# Nanobody mutants against a bacterial prevent-host-death protein

The target was a bacterial prevent-host-death protein, possibly a single domain of it. Its binding site combined a partly acidic helical face with arginine-rich strands and nearby loops.

Target sequence: MNHLTFRQYDALESAIVHARRVAIFRRGTEYIVIPQRLRSANAREAVDVLHPTTGEEMTLFLDEIERLEVVAT

Starting binder, a 122-residue nanobody: EVQLVESGGGLVQPGRSLTLSCAASGFTLRYPVMGWYRQAPGKQRELVAAIGRSRTDYADSVKGRFTISRDNAKNSIYLQMNSLRPEDTALYYCALAQYFTASLRGLEPDYWGQGTQVTVSS

A model of the two together, with the target as the first chain:
Amino acid sequence: MNHLTFRQYDALESAIVHARRVAIFRRGTEYIVIPQRLRSANAREAVDVLHPTTGEEMTLFLDEIERLEVVAT
Amino acid sequence: EVQLVESGGGLVQPGRSLTLSCAASGFTLRYPVMGWYRQAPGKQRELVAAIGRSRTDYADSVKGRFTISRDNAKNSIYLQMNSLRPEDTALYYCALAQYFTASLRGLEPDYWGQGTQVTVSS
């Protein structure tokens, strides 16, 4: 089970507020996405994210995220 | 199950100060959005102050007089109410939303406390 560090959690919240892209590493895969909201889903922390090109939404559970970074523009 | 326990209400004279506390438990998000709402008799419940992890927002009627704060170690929020006026008289509710978005003002809380009465009169 993975836990975001305090700095990663802060970066995620800041990215939601400012509509910034983040790189999320999950199960060996990197996702470049725009996070939309944090929520509780099935008693777990989840983030809804948008694909920056297609606008498709997906949900990622925070306990599956290995690393998160804000993408420089 | 989320539980919210308010305390600190009471009867005070105009111009005095009061601090409300709310202890929260049972929530999932590390830093849920929390806030204080109030309802005076015959009026709609209104937002007083909201706090995310660090961002705050206030109703215009209380800006400069009220301060919301958060102690993450105690899972508690506080409302410091200074320069109290008779029109601040209301039942004050602690509230929690298990989601976070870009705007604190659009918050629709999932959970509510039972409320603590604040009465400001001579």
């Amino acid at each position: 089970m993975n836990h975001l560090t305090f700095r990663q959690y802060d970066a995620l919240e800041s990215a939601i507020v400012h509509a910034r892209r983040v790189a999320i590493f999950r199960r060996g895969t990197e996702y470049i996405v725009i996070p939309q909201r944090l929520r509780s889903a099935n008693a777990r922390e989840a983030v809804d994210v948008l694909h920056p090109t297609t606008g498709e939404e997906m949900t990622l559970f925070l306990d599956e995220i290995e690393r998160l970074e804000v993408v420089a523009t | 199950e989320v539980q919210l326990v308010e305390s600190g209400g009471g009867l005070v004279q105009p111009g005095r100060s009061l601090t409300l506390s709310c202890a929260a438990s049972g929530f999932t998000l590390r830093y849920p959005v929390m806030g204080w709402y109030r309802q005076a008799p015959g009026k709609q419940r209104e937002l007083v102050a909201a706090i995310g992890r660090s961002r705050t927002d206030y109703a215009d009627s209380v800006k400069g007089r009220f301060t919301i704060s958060r102690d993450n170690a105690k899972n508690s929020i506080y409302l410091q109410m200074n320069s109290l006026r008779p029109e601040d008289t209301a039942l004050y509710y602690c509230a929690l939303a298990q989601y976070f978005t870009a705007s604190l003002r659009g918050l629709e809380p999932d959970y509510w406390g039972q409320g603590t009465q604040v009465t400001v009169s001579s």

All binding effects described here came from predicted structures, and neither structures nor outcomes were measured in a laboratory. Numbering runs sequentially along each chain, without an antibody scheme, and residues are the binder's unless assigned to the target. Each mutant was made from and compared with the best design up to that point, called the parent.

1. Tyrosine in place of Thr28 (CDR1) came with aspartate in place of Tyr99 (CDR3). Thr28 had hydrogen-bonded to target Ser40 and touched its Ala43 and Arg44, while Tyr99 had rested on target Arg39. Predicted binding after these replacements was weaker. No reliable pose emerged to show which was responsible.

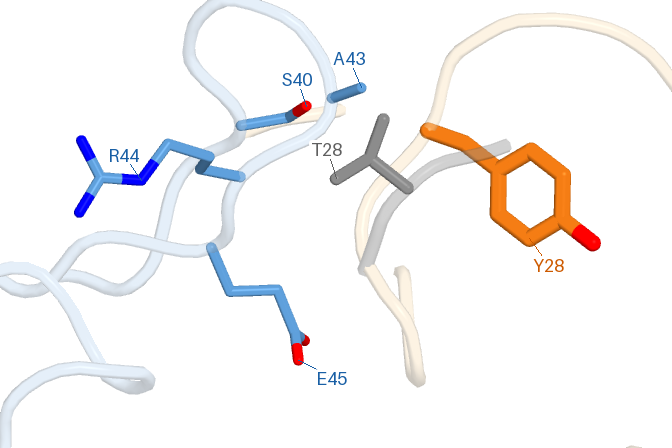
Tyrosine (orange) in place of Thr28 (gray), with target Ser40, Ala43, Arg44 and Glu45 in blue. Each close-up shows one of several predicted models, with close polar atoms joined by dashes; the discussion ignores those that don't recur across predictions.

2. This mutant had tyrosine in place of both Arg53 (CDR2) and Phe100 (CDR3), and glycine in place of Ala97, which had no steady contact. Arg53 had formed salt bridges with target Asp10 and Glu13, and Phe100 had lain against target Glu13, Ile16, Val17 and Leu38. Judged against the parent, the set conferred diminished predicted binding. The binder's placement was uncertain, leaving the cause open.

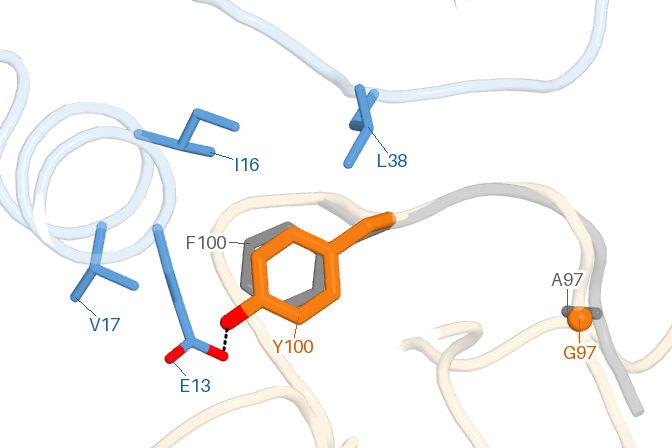
Tyrosine in place of Phe100 and glycine in place of Ala97, with target Glu13, Ile16, Val17 and Leu38.

3. Histidine stood in place of Tyr99, which had leaned on target Arg39. Predicted affinity was retained at about the parent's level. Histidine kept that contact, although Arg53 lost touch with target Phe6. A smaller ring apparently served as well, but the parent stayed unchanged.

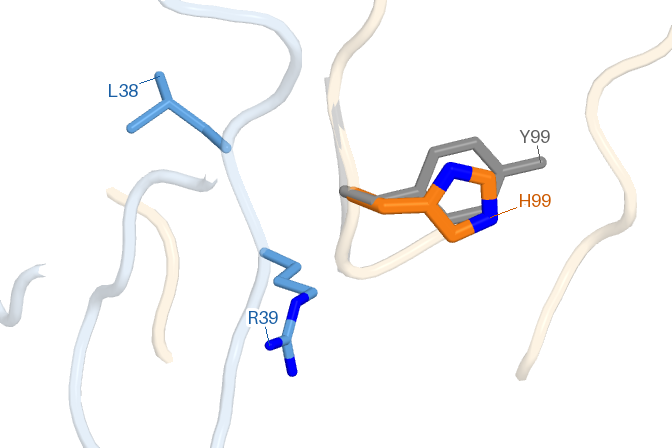
Histidine in place of Tyr99, with target Leu38 and Arg39.

4. Glutamate went in place of Gln98, a CDR3 residue that touched target Ser40 and hydrogen-bonded to it backbone to backbone. The mutant gained predicted affinity and became the parent. The contacts at this position were unchanged and did not explain the gain, though the negative charge may have suited the arginines of the target's strands.

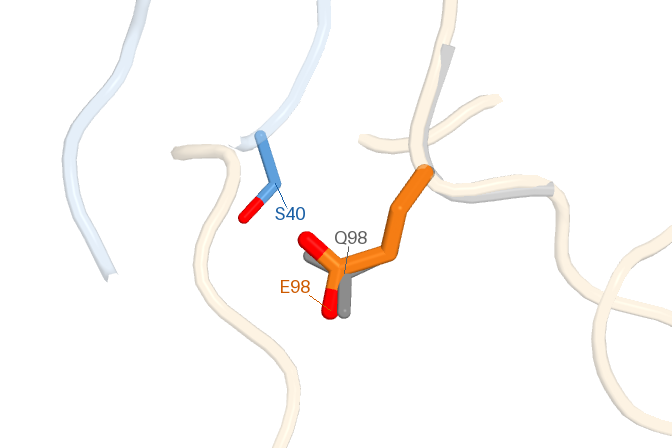
Glutamate in place of Gln98, with target Ser40.

5. Phenylalanine in place of Tyr31, a CDR1 contact of target Tyr9, accompanied glutamine in place of Glu98, beside target Ser40. Assessed against the target, the mutant showed a loss in computed affinity. Phe31 reached target Phe6 as well as Tyr9, and Gln98 kept the backbone bond. Giving up the glutamate probably accounted for at least part of the loss.

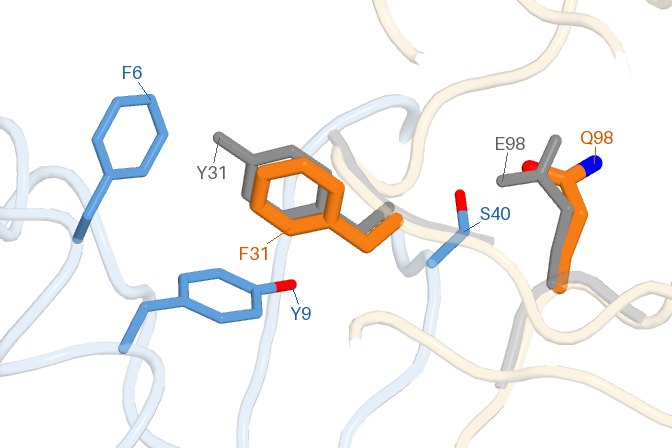
Glutamine in place of Glu98 and phenylalanine in place of Tyr31, with target Phe6, Tyr9 and Ser40.

6. Proline in place of Leu29 (CDR1) joined glutamine in place of Glu98 and alanine in place of Leu107 (CDR3). Leu29 had lain against target Arg39 and Glu45, and Glu98 against target Ser40; Leu107 had no steady partner. Modelled binding showed a large loss relative to the parent. No dependable pose was found, and proline may have distorted CDR1.

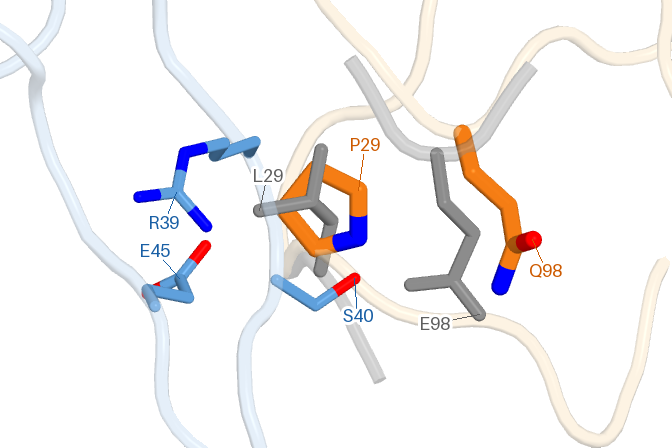
Proline in place of Leu29 and glutamine in place of Glu98, with target Arg39, Ser40 and Glu45.

7. Tyrosine stood in place of Arg53, glutamine in place of Glu98 and glutamate in place of Tyr99. The old residues had met target Asp10, Ser40 and Arg39, respectively. Binding afterwards was predicted to be weaker. Tyr53 spread over target Phe6, Asp10 and Glu13, which perhaps could not offset losing the Arg53 salt bridge and the Glu98 charge.

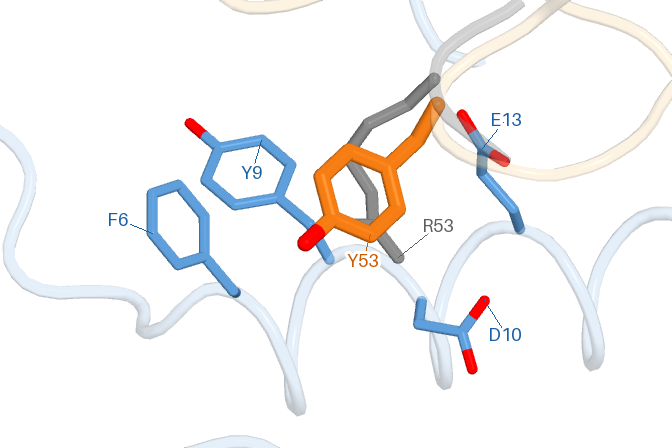
Tyrosine in place of Arg53, with target Phe6, Tyr9, Asp10 and Glu13.

8. Glutamate in place of Arg53 came with valine in place of Arg55 (CDR2) and tyrosine in place of Glu98. On the target, Arg53 had paired with Asp10, Arg55 had grazed Val17 and Glu98 had held Ser40. Against the parent, these conferred greatly diminished predicted binding. The pose was unresolved, but repulsion between Glu53 and the acidic helix was a plausible contributor.

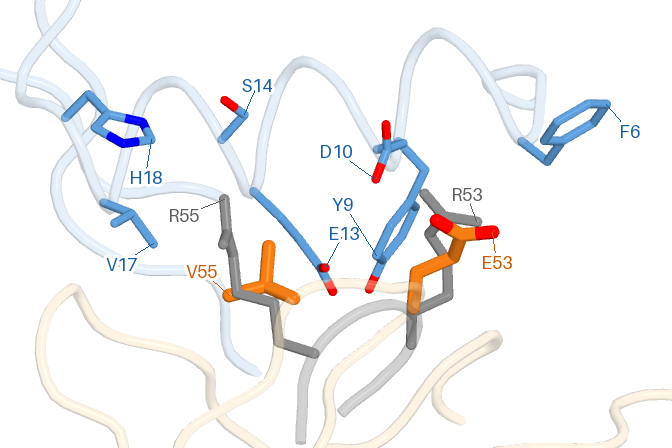
Glutamate in place of Arg53 and valine in place of Arg55, with target Asp10, Glu13 and Val17.

9. Tryptophan went in place of Arg30 (CDR1), histidine in place of Arg55 and tyrosine in place of Ala102 (CDR3). Arg30 had engaged the target's Leu4 backbone, Tyr9 and Glu45, while the others had brushed the helix around target Val17. Predicted affinity was sharply diminished versus the parent. No trustworthy pose remained, possibly because the bulky rings fitted poorly or the arginine's polar bonds were missed.

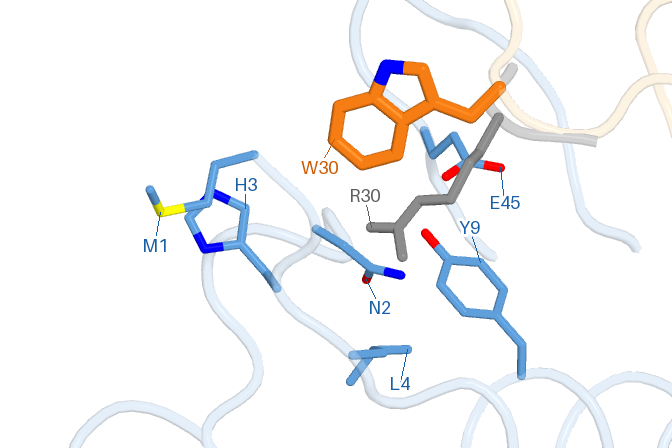
Tryptophan in place of Arg30, with target Leu4, Tyr9 and Glu45.

10. Aspartate in place of Leu29, which had touched target Arg39 and Glu45, accompanied tyrosine in place of Arg53, the partner of target Asp10. The mutant lost predicted affinity. In a shifted pose, Tyr53 met target Tyr9, Glu13 and Glu45, Asp29 had no steady contact, and Thr28 and Arg30 lost some of theirs. CDR1 seemed to have loosened.

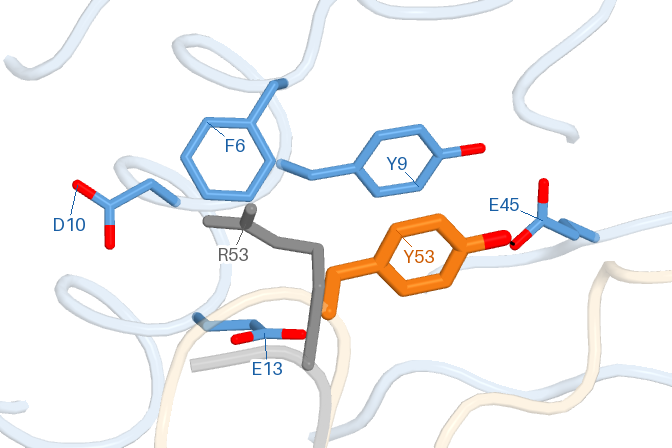
Tyrosine in place of Arg53, with target Tyr9, Asp10, Glu13 and Glu45.

11. Tyrosine stood in place of Arg53 and glutamine in place of Glu98, contacts of target Asp10 and Ser40, respectively. Assessed against the target, this mutant showed a loss in predicted affinity. Tyr53 hydrogen-bonded to the target's Phe6 backbone and lay along the helix, while Phe100 stopped packing against target Leu38. The glutamine alone could have explained the loss.

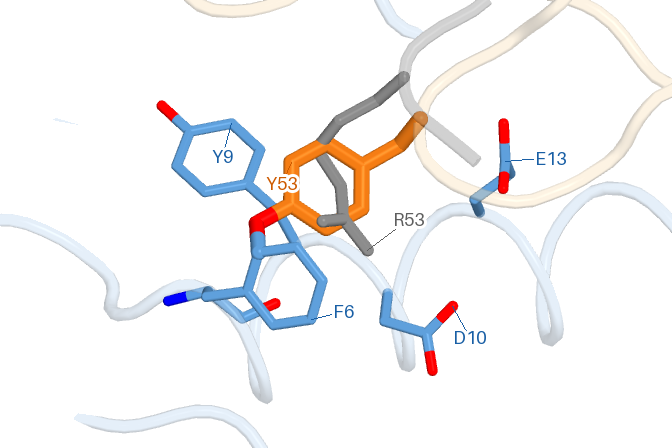
Tyrosine in place of Arg53, with target Phe6, Tyr9, Asp10 and Glu13.

12. Isoleucine went in place of Tyr31, next to target Tyr9, and methionine in place of Phe100, next to target Glu13, Ile16, Val17 and Leu38. Modelled binding was roughly at parity with the parent, which was kept. Ile31 made no steady contact, but Met100 retained all those partners except target Val17, now covered by Ala102. A flexible hydrophobic chain could apparently stand in for the ring.

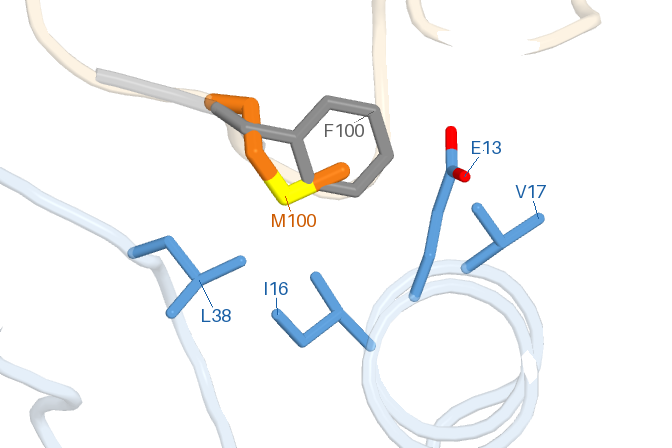
Methionine in place of Phe100, with target Glu13, Ile16, Val17 and Leu38.

13. Arginine in place of Leu29 joined isoleucine in place of Arg53 and tyrosine in place of Glu98. Between them, the old residues had touched target Arg39, Glu45, Asp10 and Ser40. Predicted binding was weaker. Arg29 formed a salt bridge with target Glu45 and Ile53 lay on the helix, but Tyr98 lacked the backbone bond to target Ser40 and Thr28 lost its packing. Those losses may have outweighed the additions.

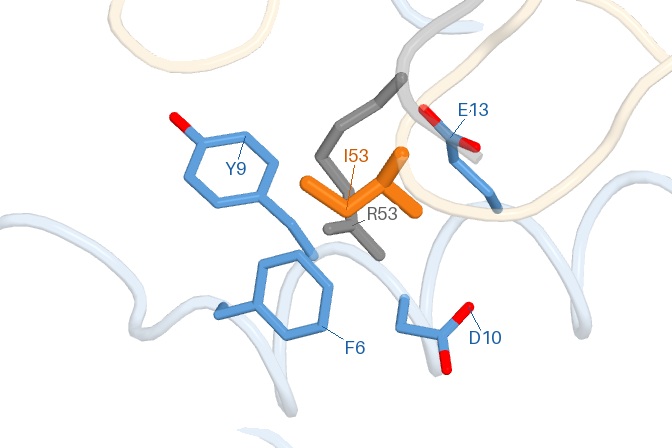
Isoleucine in place of Arg53, with target Phe6, Tyr9, Asp10 and Glu13.

14. Aspartate alone stood in place of Leu29, which had rested against target Arg39 and Glu45. Judged against the parent, it conferred much poorer predicted binding. The binder could not be placed reliably. A short acid probably removed useful nonpolar packing and brought like charge close to target Glu45.

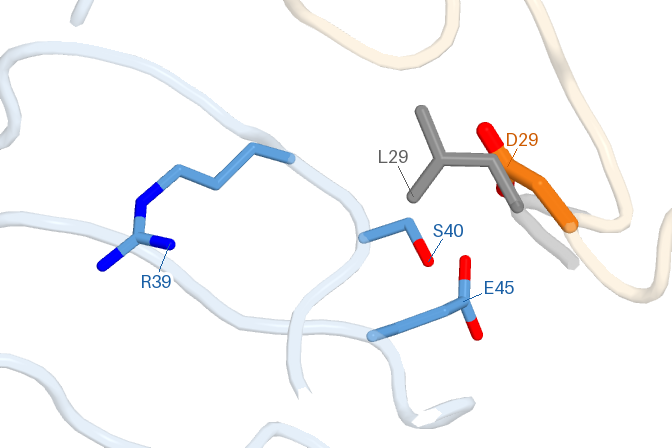
Aspartate in place of Leu29, overlaid on the parent's pose, with target Arg39, Ser40 and Glu45.

15. Aspartate in place of Leu29 came with phenylalanine in place of both Tyr99 and Ala102. Leu29 and Tyr99 had shared target Arg39, and Ala102 had grazed target Ile16 and Val17. Computed affinity was greatly diminished versus the parent. There was no convincing pose, and the aspartate was probably sufficient cause.

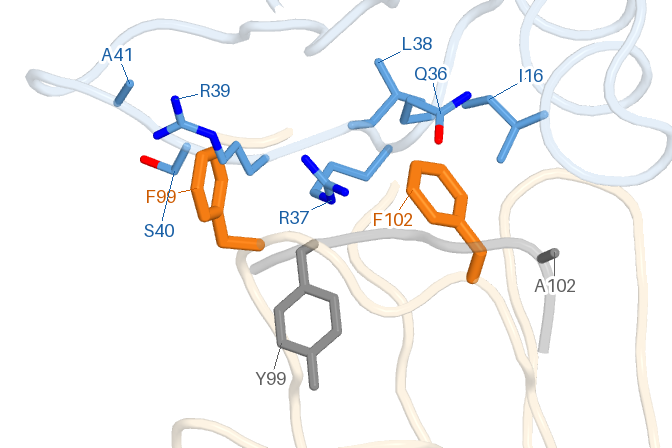
Phenylalanine in place of Ala102 and Tyr99, overlaid on the parent's pose, with target Ile16, Arg37, Leu38 and Arg39.

16. Arginine went in place of Ser54, a CDR2 residue in slight contact with target Asp10. The mutant roughly kept its predicted affinity and was not carried forward. Arg54 formed a salt bridge with target Asp10, perhaps adding little because Arg53 already paired with that acid.

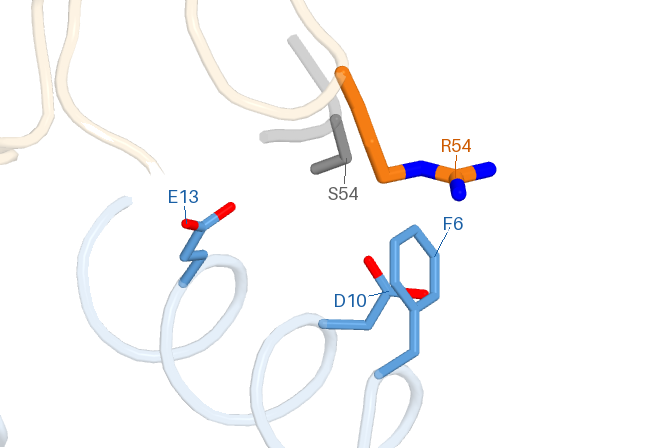
Arginine in place of Ser54, with target Phe6, Asp10 and Glu13.

17. Tryptophan in place of Arg53, the salt-bridge partner of target Asp10, accompanied serine in place of Arg55, which had brushed target Val17. The mutant showed a large gain in predicted affinity and became the parent. Trp53 only grazed target Val17 and Ser55 had no steady contact, so their own contacts explained little. Arg30, however, traded hydrogen bonds to target Leu4 and Glu45 for salt bridges with target Asp10 and Glu13, which may have helped.

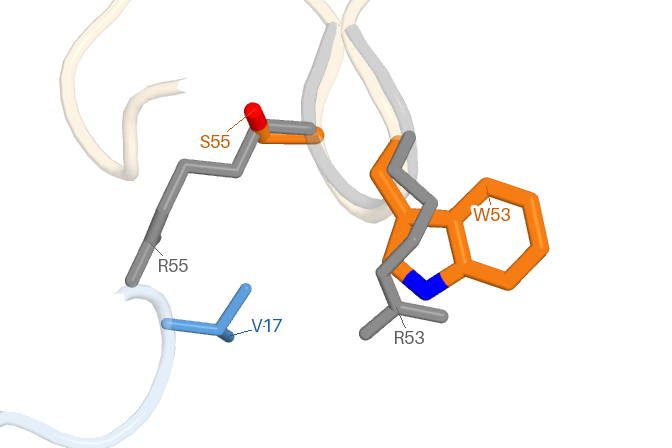
Tryptophan in place of Arg53 and serine in place of Arg55, with target Val17 and the old binder overlaid on the new pose.

18. Isoleucine stood in place of both Trp53 and Thr101 (CDR3), with arginine in place of Ser54. Trp53 and Ser54 had skimmed target Val17, as Thr101 had target Ile16, Gln36 and Arg37. Modelled binding showed a gain over the parent, and the mutant was carried forward. Ile53 covered target Phe6, Tyr9, Asp10 and Glu13, Arg54 paired with target Asp10, and both backbones bonded to target Glu13. Arg30 returned to its earlier hydrogen bonds, while Ile101 stayed peripheral. The closer CDR2 fit was a likely reason, though no replacement was isolated.

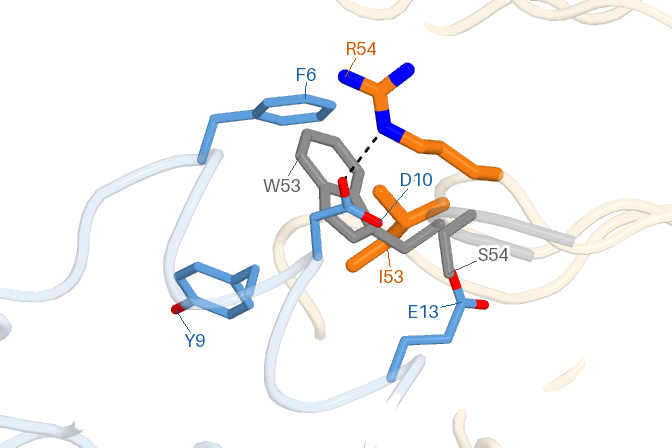
Isoleucine in place of Trp53 and arginine in place of Ser54, with target Phe6, Tyr9, Asp10 and Glu13 and the old binder overlaid on the new pose.

19. Leucine went in place of Arg54, tyrosine in place of Phe100 and methionine in place of Ile101. On the target, Arg54 had paired with Asp10, Phe100 had covered Glu13, Ile16 and Val17, and Ile101 had grazed Ile16, Gln36 and Arg37. Predicted binding was far weaker. Leu54 touched target Phe6 and Asp10 without a salt bridge, Tyr100 left target Ile16 and Val17, and Met101 stayed peripheral. The lost charge or a hydroxyl near a hydrophobic patch could have been responsible.

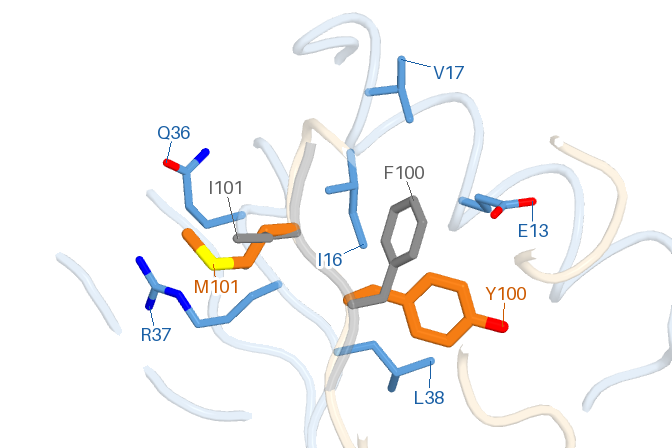
Tyrosine in place of Phe100 and methionine in place of Ile101, with target Glu13, Ile16, Val17 and Leu38.

The best design was mutant 18, which differed from the start by Ile53, Arg54, Ser55, Glu98 and Ile101. Its predicted binding was far better than the start's, and its interface was modelled with confidence.

Final sequence: EVQLVESGGGLVQPGRSLTLSCAASGFTLRYPVMGWYRQAPGKQRELVAAIGIRSTDYADSVKGRFTISRDNAKNSIYLQMNSLRPEDTALYYCALAEYFIASLRGLEPDYWGQGTQVTVSS

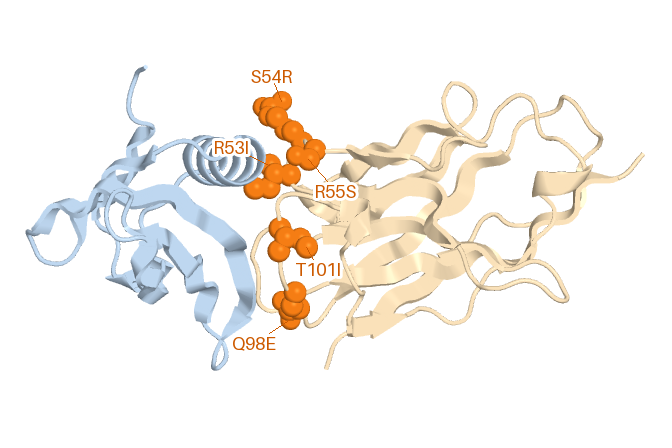
The final complex, with the target pale blue, the binder pale orange and side chains that differ from the start as orange spheres.

Along the target's strands, the predictions favored leucine at binder position 29 and glutamate at 98, each supported by a single replacement, with backbone bonds from positions 98 and 100 to target Ser40 and Leu38. Either tyrosine or histidine served at 99. Thr28 and Arg30 added CDR1 contacts but were never varied alone.

On the helix, the predictions favored isoleucine at 53 beside arginine at 54, with serine at 55, a combination that supplied nonpolar packing and a partner for target Asp10. Position 100 suited a hydrophobic side chain, phenylalanine or apparently methionine. The clearest thing to avoid was aspartate at 29, followed by giving up Glu98. Tyrosine at 53 or 100, acids at 53 or 99, and aromatic rings at 102 appeared only in mutants with weaker predicted binding, though always alongside other replacements.